The target was Synaptotagmin-12.

Target sequence: MFSLSYLPTAERLTVVVVKARNLKFPQDRESGDSFVKVYLLQHGKKVHKKRTSVKKRERSPIFNEAMIFSVPVHTLQTIQLRVTVAESTGESRTCPIGHVIVGTQASGKALSHWNQMLSSLRKPIAMWHPLRK

Starting nanobody, numbered sequentially along the chain: EVQLVESGGGLVQPGGSLRLSCAASGRTSSILEMGWFRQAPGKGRELVASILWSTGGTYYPDSVEGRFTISRDNAKRMVYLQMNSLRAEDTAVYYCAADTGLNREKEFLYWGQGTQVTVSS

Computed backbone of the complex, before any changes:
């Protein structure tokens, strides 16, 4: 679950990584050390990256961590957010668990989330998203 | 600063139905998600349904999907659990809970007192 809000006057995109539920770790492990990466993409290229803290040995971690991106209004149609849940496997090694991409080029729930953010300016809109590999 | 009160529990025969109600008061505008949990004797609490407060998106675990329906009435500050086709295994204390996103250790910080549901012939 994450929320999206956009403040046009400050050109501020806020992503709050709220929580994940029932994460599927490799080798059917019941838990692992997880964190969330958020990439801001412009024309498909990674422009900014932010990440949460690592939540140790949790299947359903709680983050409640905010990420703020500077996003000019005229770029909203060409940017995407890639939200990736990853496992920290030690010594700076990480392994992706799954991701979702939101933006104008998305479909289904991911597009709906983006459009609700744009139609409800300044208001955080939270949604659950299934992870894709 | 959120208070929750459940009602509507009772005794019902297998195959019967009950509707549980949860009245929310206090700072209900801060709620992200409402959930119904149950706790059978000797077991931990399990989530049986949840609903996003602002959008109305729902979640159900596989064990109850198709038999239970969560709904909300934000104007009345109410959340409901419609339970159909009840089985003996559904016997538990049912709790209403709220997540406001303010705690990084507990997903649901606010809880009601619980209401007993008993399914027996």
């Amino acid at each position: 679950m994450f929320s999206l809000s956009y403040l046009p006057t400050a050109e501020r995109l806020t992503v709050v990584v709220v929580k994940a539920r029932n994460l599927k770790f490799p080798q059917d492990r019941e838990s692992g050390d997880s964190f969330v990466k958020v990439y801001l993409l412009q024309h498909g290229k990674k422009v900014h990256k932010k990440r949460t803290s690592v939540k140790k040995r949790e299947r359903s971690p709680i983050f409640n961590e905010a990420m703020i991106f500077s996003v000019p209004v005229h770029t909203l149609q060409t940017i995407q957010l890639r939200v990736t849940v990853a496992e920290s496997t030690g010594e700076s090694r990480t392994c992706p668990i799954g991701h979702v991409i939101v933006g104008t080029q998305a479909s289904g729930k991911a597009l709906s989330h983006w459009n609700q953010m744009l139609s409800s300016l300044r208001k955080p809109i939270a949604m659950w998203h299934p992870l894709r590999k | 600063e959120v208070q929750l009160v459940e009602s509507g529990g009772g005794l019902v025969q297998p195959g019967g139905s009950l509707r549980l109600s949860c009245a929310a008061s206090g700072r209900t505008s801060s709620i992200l998600e409402m959930g119904w949990f149950r706790q059978a004797p000797g077991k931990g609490r399990e989530l049986v349904a949840s609903i996003l407060w602002s959008t109305g998106g729902t979640y159900y675990p596989d064990s109850v999907e198709g038999r239970f329906t969560i709904s909300r009435d934000n104007a009345k500050r109410m959340v409901y659990l419609q339970m159909n086709s009840l089985r003996a295994e559904d016997t538990a204390v049912y709790y209403c809970a709220a997540d406001t996103g303010l705690n990084r250790e507990k997903e649901f910080l606010y809880w009601g007192q619980g209401t007993q549901v008993t399914v027996s012939s």

All structures and effects on binding described here were computed, and none has been tested by experiment.

The first candidate changed the starting nanobody by E33→L and R104→P, which, from what the model said, likely weakened binding greatly. In CDR1, E33 had formed salt bridges with the target's K19 and R21 and a hydrogen bond with its W128. In CDR3, R104 had hydrogen-bonded to the target backbone at F63 and N64. Leucine has no charge and proline restricts a loop, so either could explain why no reliable pose emerged.

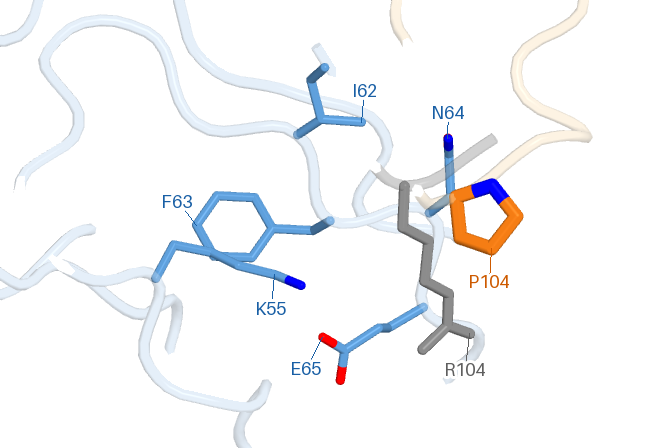
R104→P, laid onto the earlier pose near target F63 and N64, with the old side chain gray, the new one orange and target residues blue. Each close-up shows one of several predicted models, with close polar atoms joined by dashes; the text goes by what most predictions agree on, which may be fewer bonds.

After Y59→N and E107→Q, the predicted affinity was much lower, and the binder could not be placed with confidence. Y59, in CDR2, had hydrogen-bonded to target N22, while E107, in CDR3, had paired with target K19 and R21. Glutamine keeps glutamate's shape without its charge, and asparagine gives up tyrosine's ring, so either loss may have mattered.

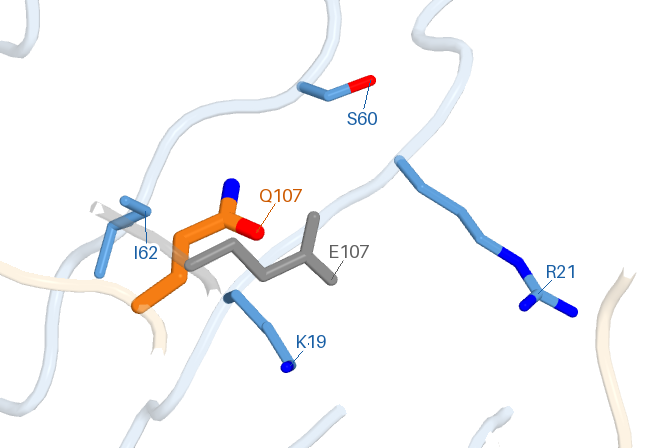
E107→Q beside target K19, R21 and I62.

With L52→V and E107→D, the direction of predicted binding was upward. D107 kept the salt bridges to target K19 and R21, although it no longer packed against I62. In CDR2, L52 had rested against target M1, M127 and W128, whereas valine only grazed M1, A126 and W128. Binder R104 also lost its bond to target F63. These thinner contacts did not explain the gain, but they suggested that a shorter acid sufficed at 107. This candidate became the current lead, and both changes were carried forward.

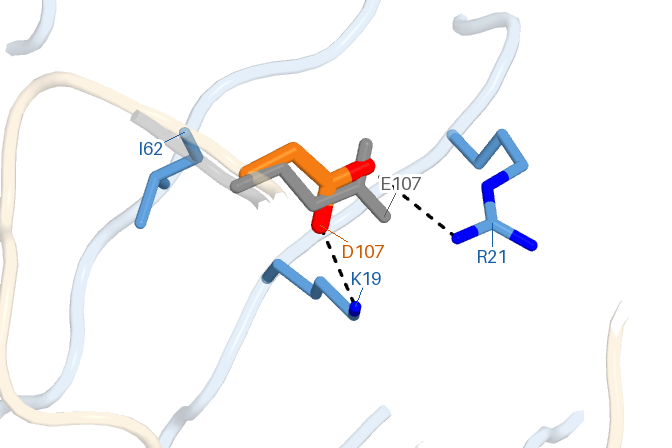
E107→D beside target K19, R21 and I62.

According to the model, G101→H with F108→Q, both in CDR3, likely diminished binding sharply. The backbone of G101 had hydrogen-bonded to target N64, and F108 had lain lightly against target K19 and R21. No dependable pose remained. Glycine allows backbone angles that other residues resist, so histidine may have distorted the loop, though losing the phenyl ring could also have contributed.

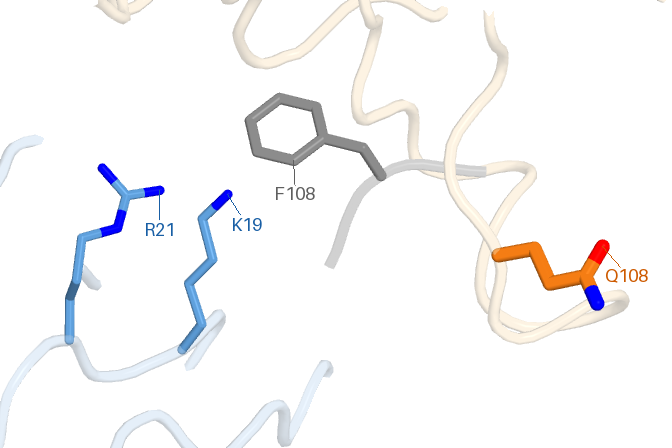
F108→Q, laid onto the earlier pose near target K19 and R21.

After T55→I in CDR2 and E105→L in CDR3, the expected affinity was far lower, with no trustworthy pose. T55 had only brushed target Q116, I125 and A126, and E105 had skimmed target I62. Such faint contacts explained little, although both changes put a hydrophobic side chain where a polar one may have been facing water.

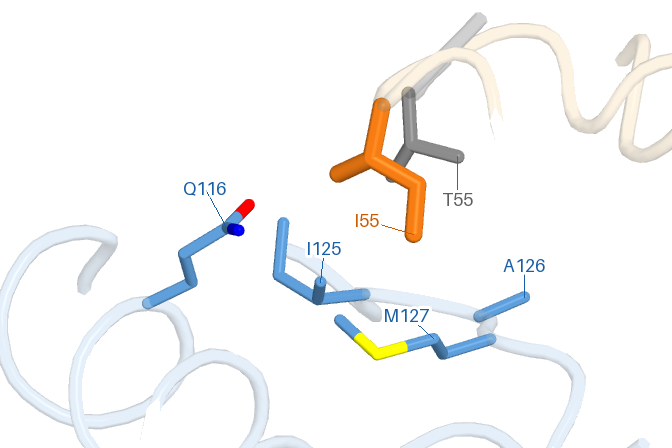
T55→I near target Q116, I125 and A126.

For L102→P and E105→Y, both in CDR3, predicted binding moved downward. The new residues, like the old, made only glancing contact with target N64 and I62, respectively. However, the neighboring binder residue G101 lost its backbone hydrogen bond to N64, perhaps because proline reshaped the loop.

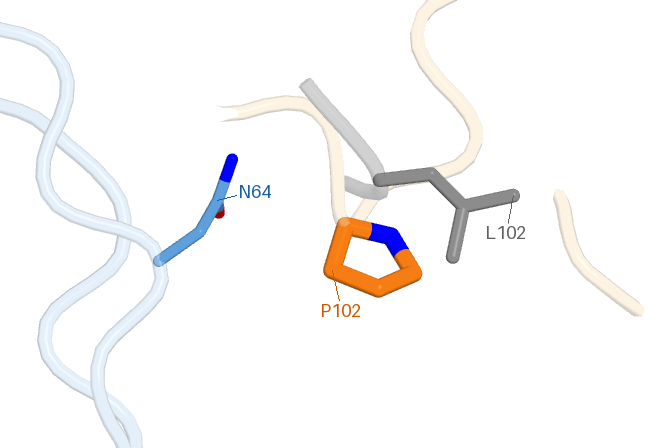
L102→P near target N64.

The model indicated that L32→M with G101→S likely reduced binding severely, and it found no convincing pose. L32, in CDR1, had packed against target V18. Methionine is also hydrophobic but is longer and unbranched, while serine adds a small side chain where the binder's backbone met target N64. Both changes were chemically modest, which hinted that at least one site had little tolerance.

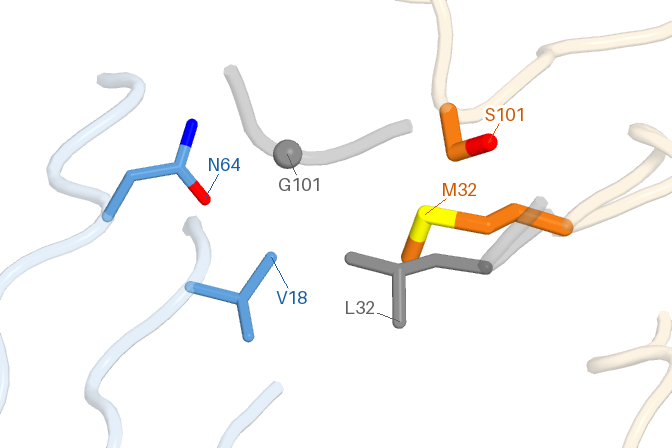
L32→M and G101→S near target V18 and N64.

Following E33→W and G101→E, the computed affinity was much lower, and the binding position became uncertain. Tryptophan put a bulky neutral ring where an acid had met target K19 and R21. Glutamate at 101 could hardly replace those salt bridges from a different loop, and it may have disturbed the backbone bond to target N64.

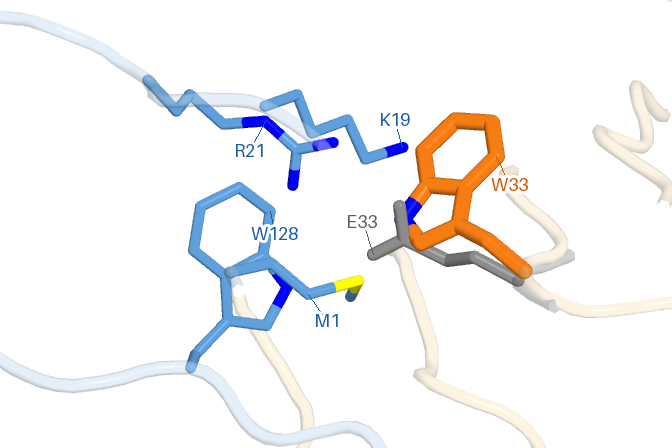
E33→W, laid onto the earlier pose among target M1, K19, R21 and W128.

With N103→L and D107→W in CDR3, the predicted trend was steeply downward, again without a credible pose. N103 had bonded to target N64 through its backbone, which leucine could in principle also do. Tryptophan, though, could not reproduce the salt bridges from D107 to target K19 and R21. That made it the likelier cause, although the pairing left this unproven.

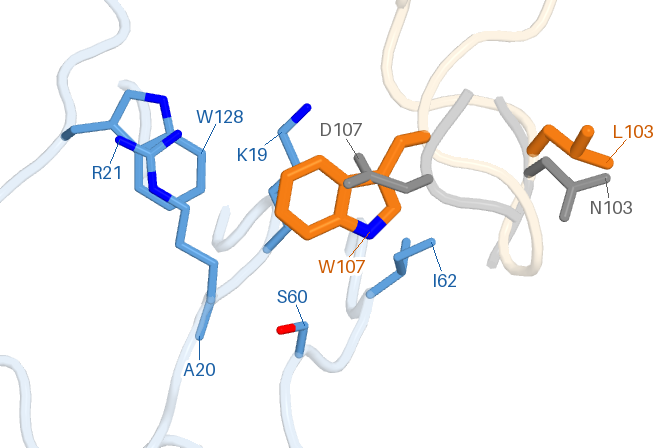
D107→W and N103→L near target K19, R21 and I62.

Judging from the model, Y59→N with G101→N likely weakened binding greatly. In the current lead, Y59 packed against target R21 as well as hydrogen-bonding to N22. Asparagine can form hydrogen bonds, but it lacks the reach and broad face of an aromatic ring. No pose was well supported, and replacing the glycine beside target N64 offered a second possible reason.

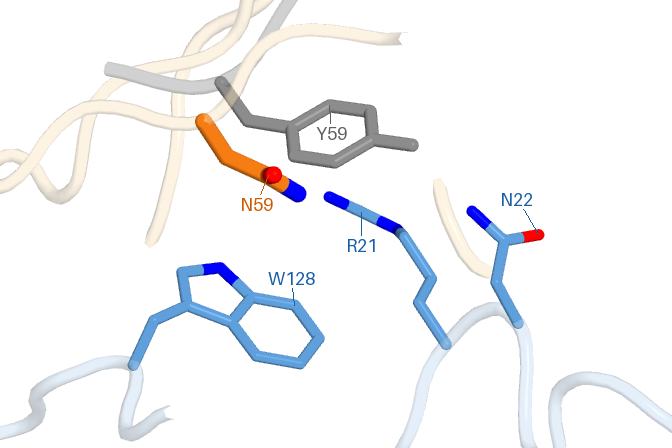
Y59→N near target R21, N22 and W128.

After L32→F and G101→R, the modelled affinity was far lower, and the complex did not settle into a reliable arrangement. Both changes added bulk, at the contacts with target V18 and N64, respectively. Position 101 had now received small, large, acidic and basic side chains with similar results. That suggested a need for glycine itself, though each had come with another change.

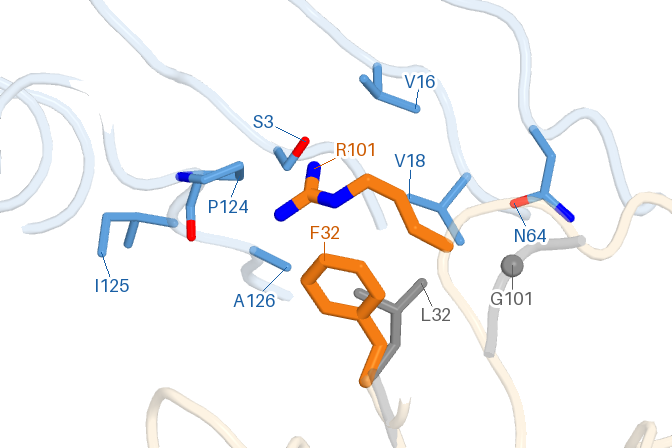
L32→F and G101→R, laid onto the earlier pose near target V18 and N64.

For N103→R and K106→T in CDR3, the direction of expected binding was downward. R103 preserved the backbone hydrogen bond to target N64, and T106 grazed target I62 much as lysine had. Binder R104 even gained a salt bridge to target E65. The contacts did not account for the decline, and they showed that an added ion pair need not improve a design.

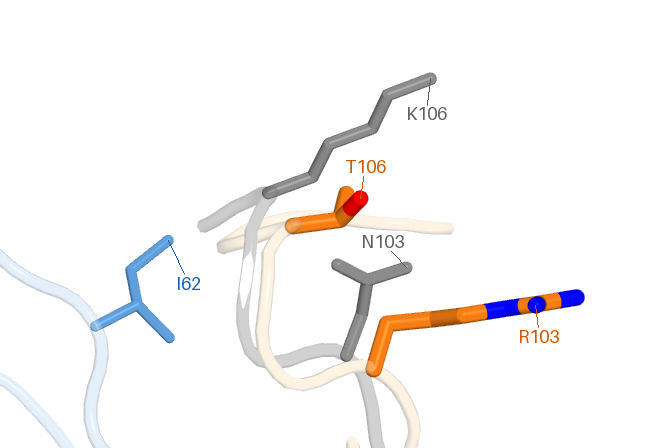
N103→R and K106→T near target I62.

From what the model said, V52→S with N103→R likely diminished binding sharply, leaving no secure pose. V52 had sat lightly against target M1, A126 and W128, a largely nonpolar patch that would offer a serine hydroxyl little. R103 had held a pose in the previous candidate, so suspicion fell on the serine, alone or in combination.

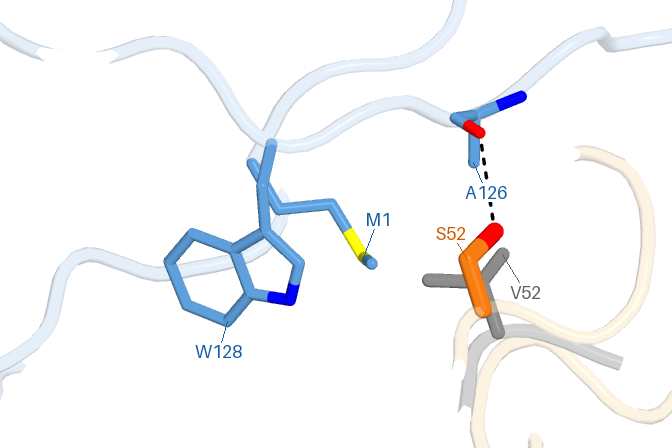
V52→S near target M1, A126 and W128.

After N103→G and R104→P, the predicted affinity was much lower, and the binder had no clear placement. N103 had supplied a backbone bond to target N64, while R104 had lain loosely along target K55 and I62 to E65. Putting flexible glycine beside rigid proline may have altered the path of CDR3.

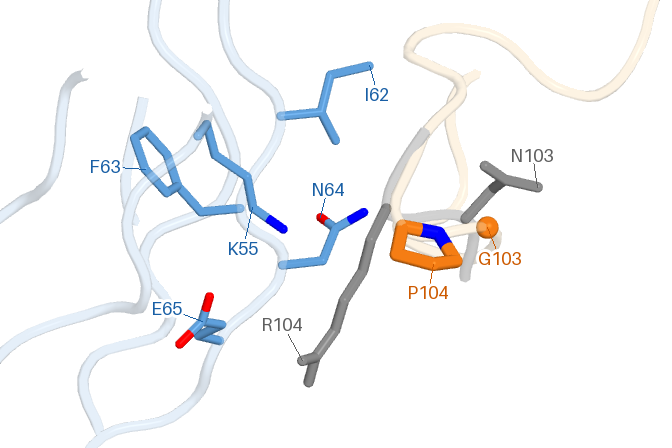
R104→P and N103→G near target K55 and I62 to E65.

With Y59→F and L102→I, predicted binding moved upward. F59 still packed against target R21 but, lacking a hydroxyl, lost the hydrogen bond to N22. The ring therefore seemed to be the useful part of tyrosine, consistent with the asparagine results. I102 brushed target N64 as leucine had, and binder D107 lost its salt bridge to R21, so the contacts gave no clear reason for the gain. Both changes were kept in what became the current lead.

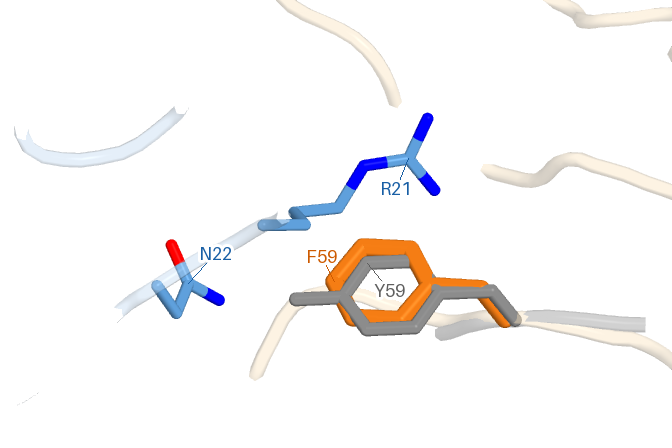
Y59→F beside target R21 and N22.

By the model's estimate, D99→L with F108→Q likely reduced binding severely. D99, in CDR3, had formed a salt bridge with target K19, which leucine cannot do. Glutamine again removed the ring lying near target K19 and R21. Both changes affected the same basic patch, and with no reliable pose their effects could not be separated.

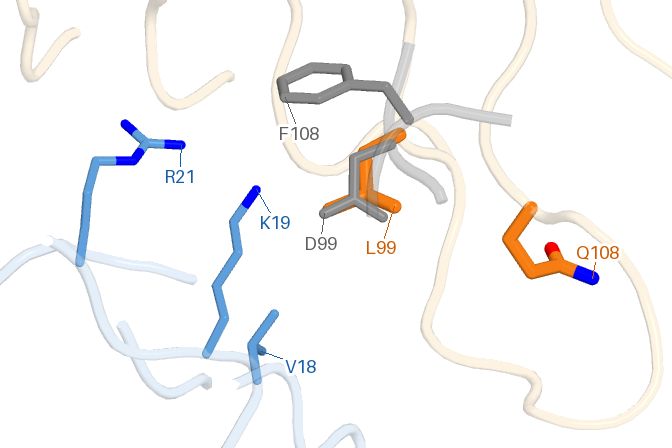
D99→L and F108→Q, laid onto the earlier pose near target V18, K19 and R21.

After G101→A and E105→D, the computed affinity was far lower. G101 had only skimmed target N64 in the current lead, and alanine made no lasting contact, while D105 grazed target I62 as before. Elsewhere, binder L47 and D107 gained contacts with target R21. The binder lost the packing of L32 on V18 and of D107 on I62, along with the N103 backbone bond to N64. Even a methyl group at 101 may have been unwelcome, though the contacts did not establish this.

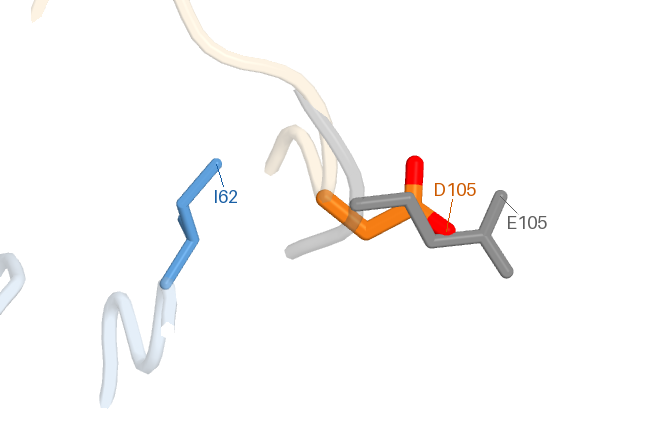
E105→D near target I62.

For G57→S and E105→S, the direction of predicted binding was strongly upward. G57, in CDR2, had made no lasting contact, but serine packed against target M127 and hydrogen-bonded to the backbone of W128. S105 still only brushed target I62. Binder F59 gained packing on W128, framework residue L47 packed on R21, and D107 recovered its R21 salt bridge. The contacts lost were the same as in the previous candidate, so those losses alone probably did not decide either outcome. The new hold around W128 plausibly explained the gain, although neither serine was tried alone. This candidate became the current lead.

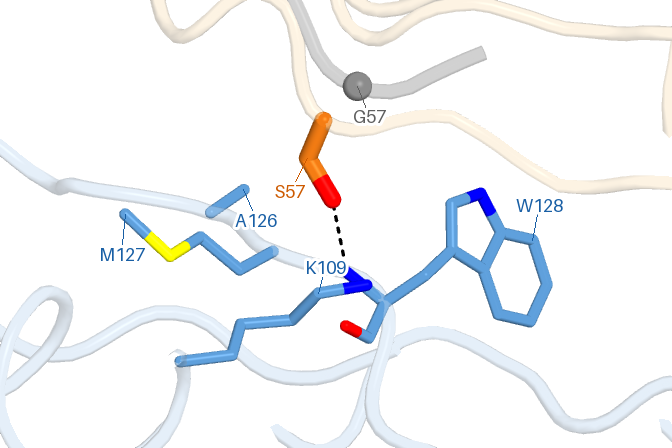
G57→S near target A126, M127 and W128.

That lead was the best design overall, with a confidently modelled interface and predicted binding far stronger than at the start. It carried L52→V, G57→S, Y59→F, L102→I, E105→S and E107→D.

Its sequence was: EVQLVESGGGLVQPGGSLRLSCAASGRTSSILEMGWFRQAPGKGRELVASIVWSTGSTFYPDSVEGRFTISRDNAKRMVYLQMNSLRAEDTAVYYCAADTGINRSKDFLYWGQGTQVTVSS

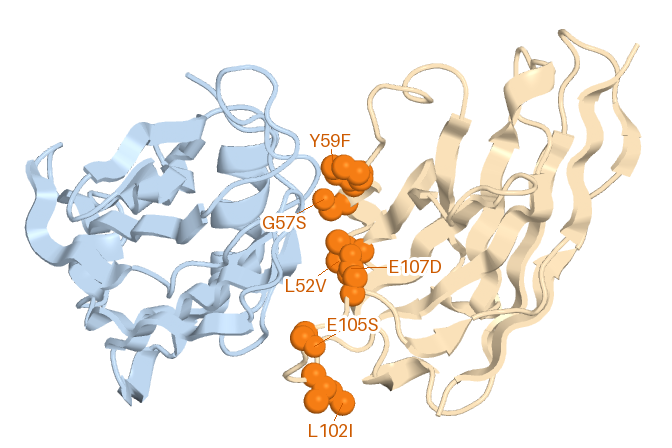
The final complex, with the target pale blue, the binder pale orange and side chains that differ from the start shown as orange spheres.

The predictions favored a binder that met the target's K19 and R21 with acids: E33 and D107 paired with both, and D99 with K19. Around target R21, they favored the aromatic rings of binder F59 and F108, packing from L47 and a hydrogen bond from S50. Against target M1 and A126 to W128, they favored compact, nonpolar V52, with small hydroxyl-bearing T55 and S57 bonding to the target backbone, and with E33 and F59 also holding W128.

In CDR3, the predictions favored keeping glycine at 101 and accommodated isoleucine at 102 and serine at 105. They disfavored candidates that removed an acid at 33, 99 or 107, lost a ring at 59 or 108, put serine at 52, or introduced proline at 102 or 104. Because every change came paired with another, these preferences remained inferences about the individual positions.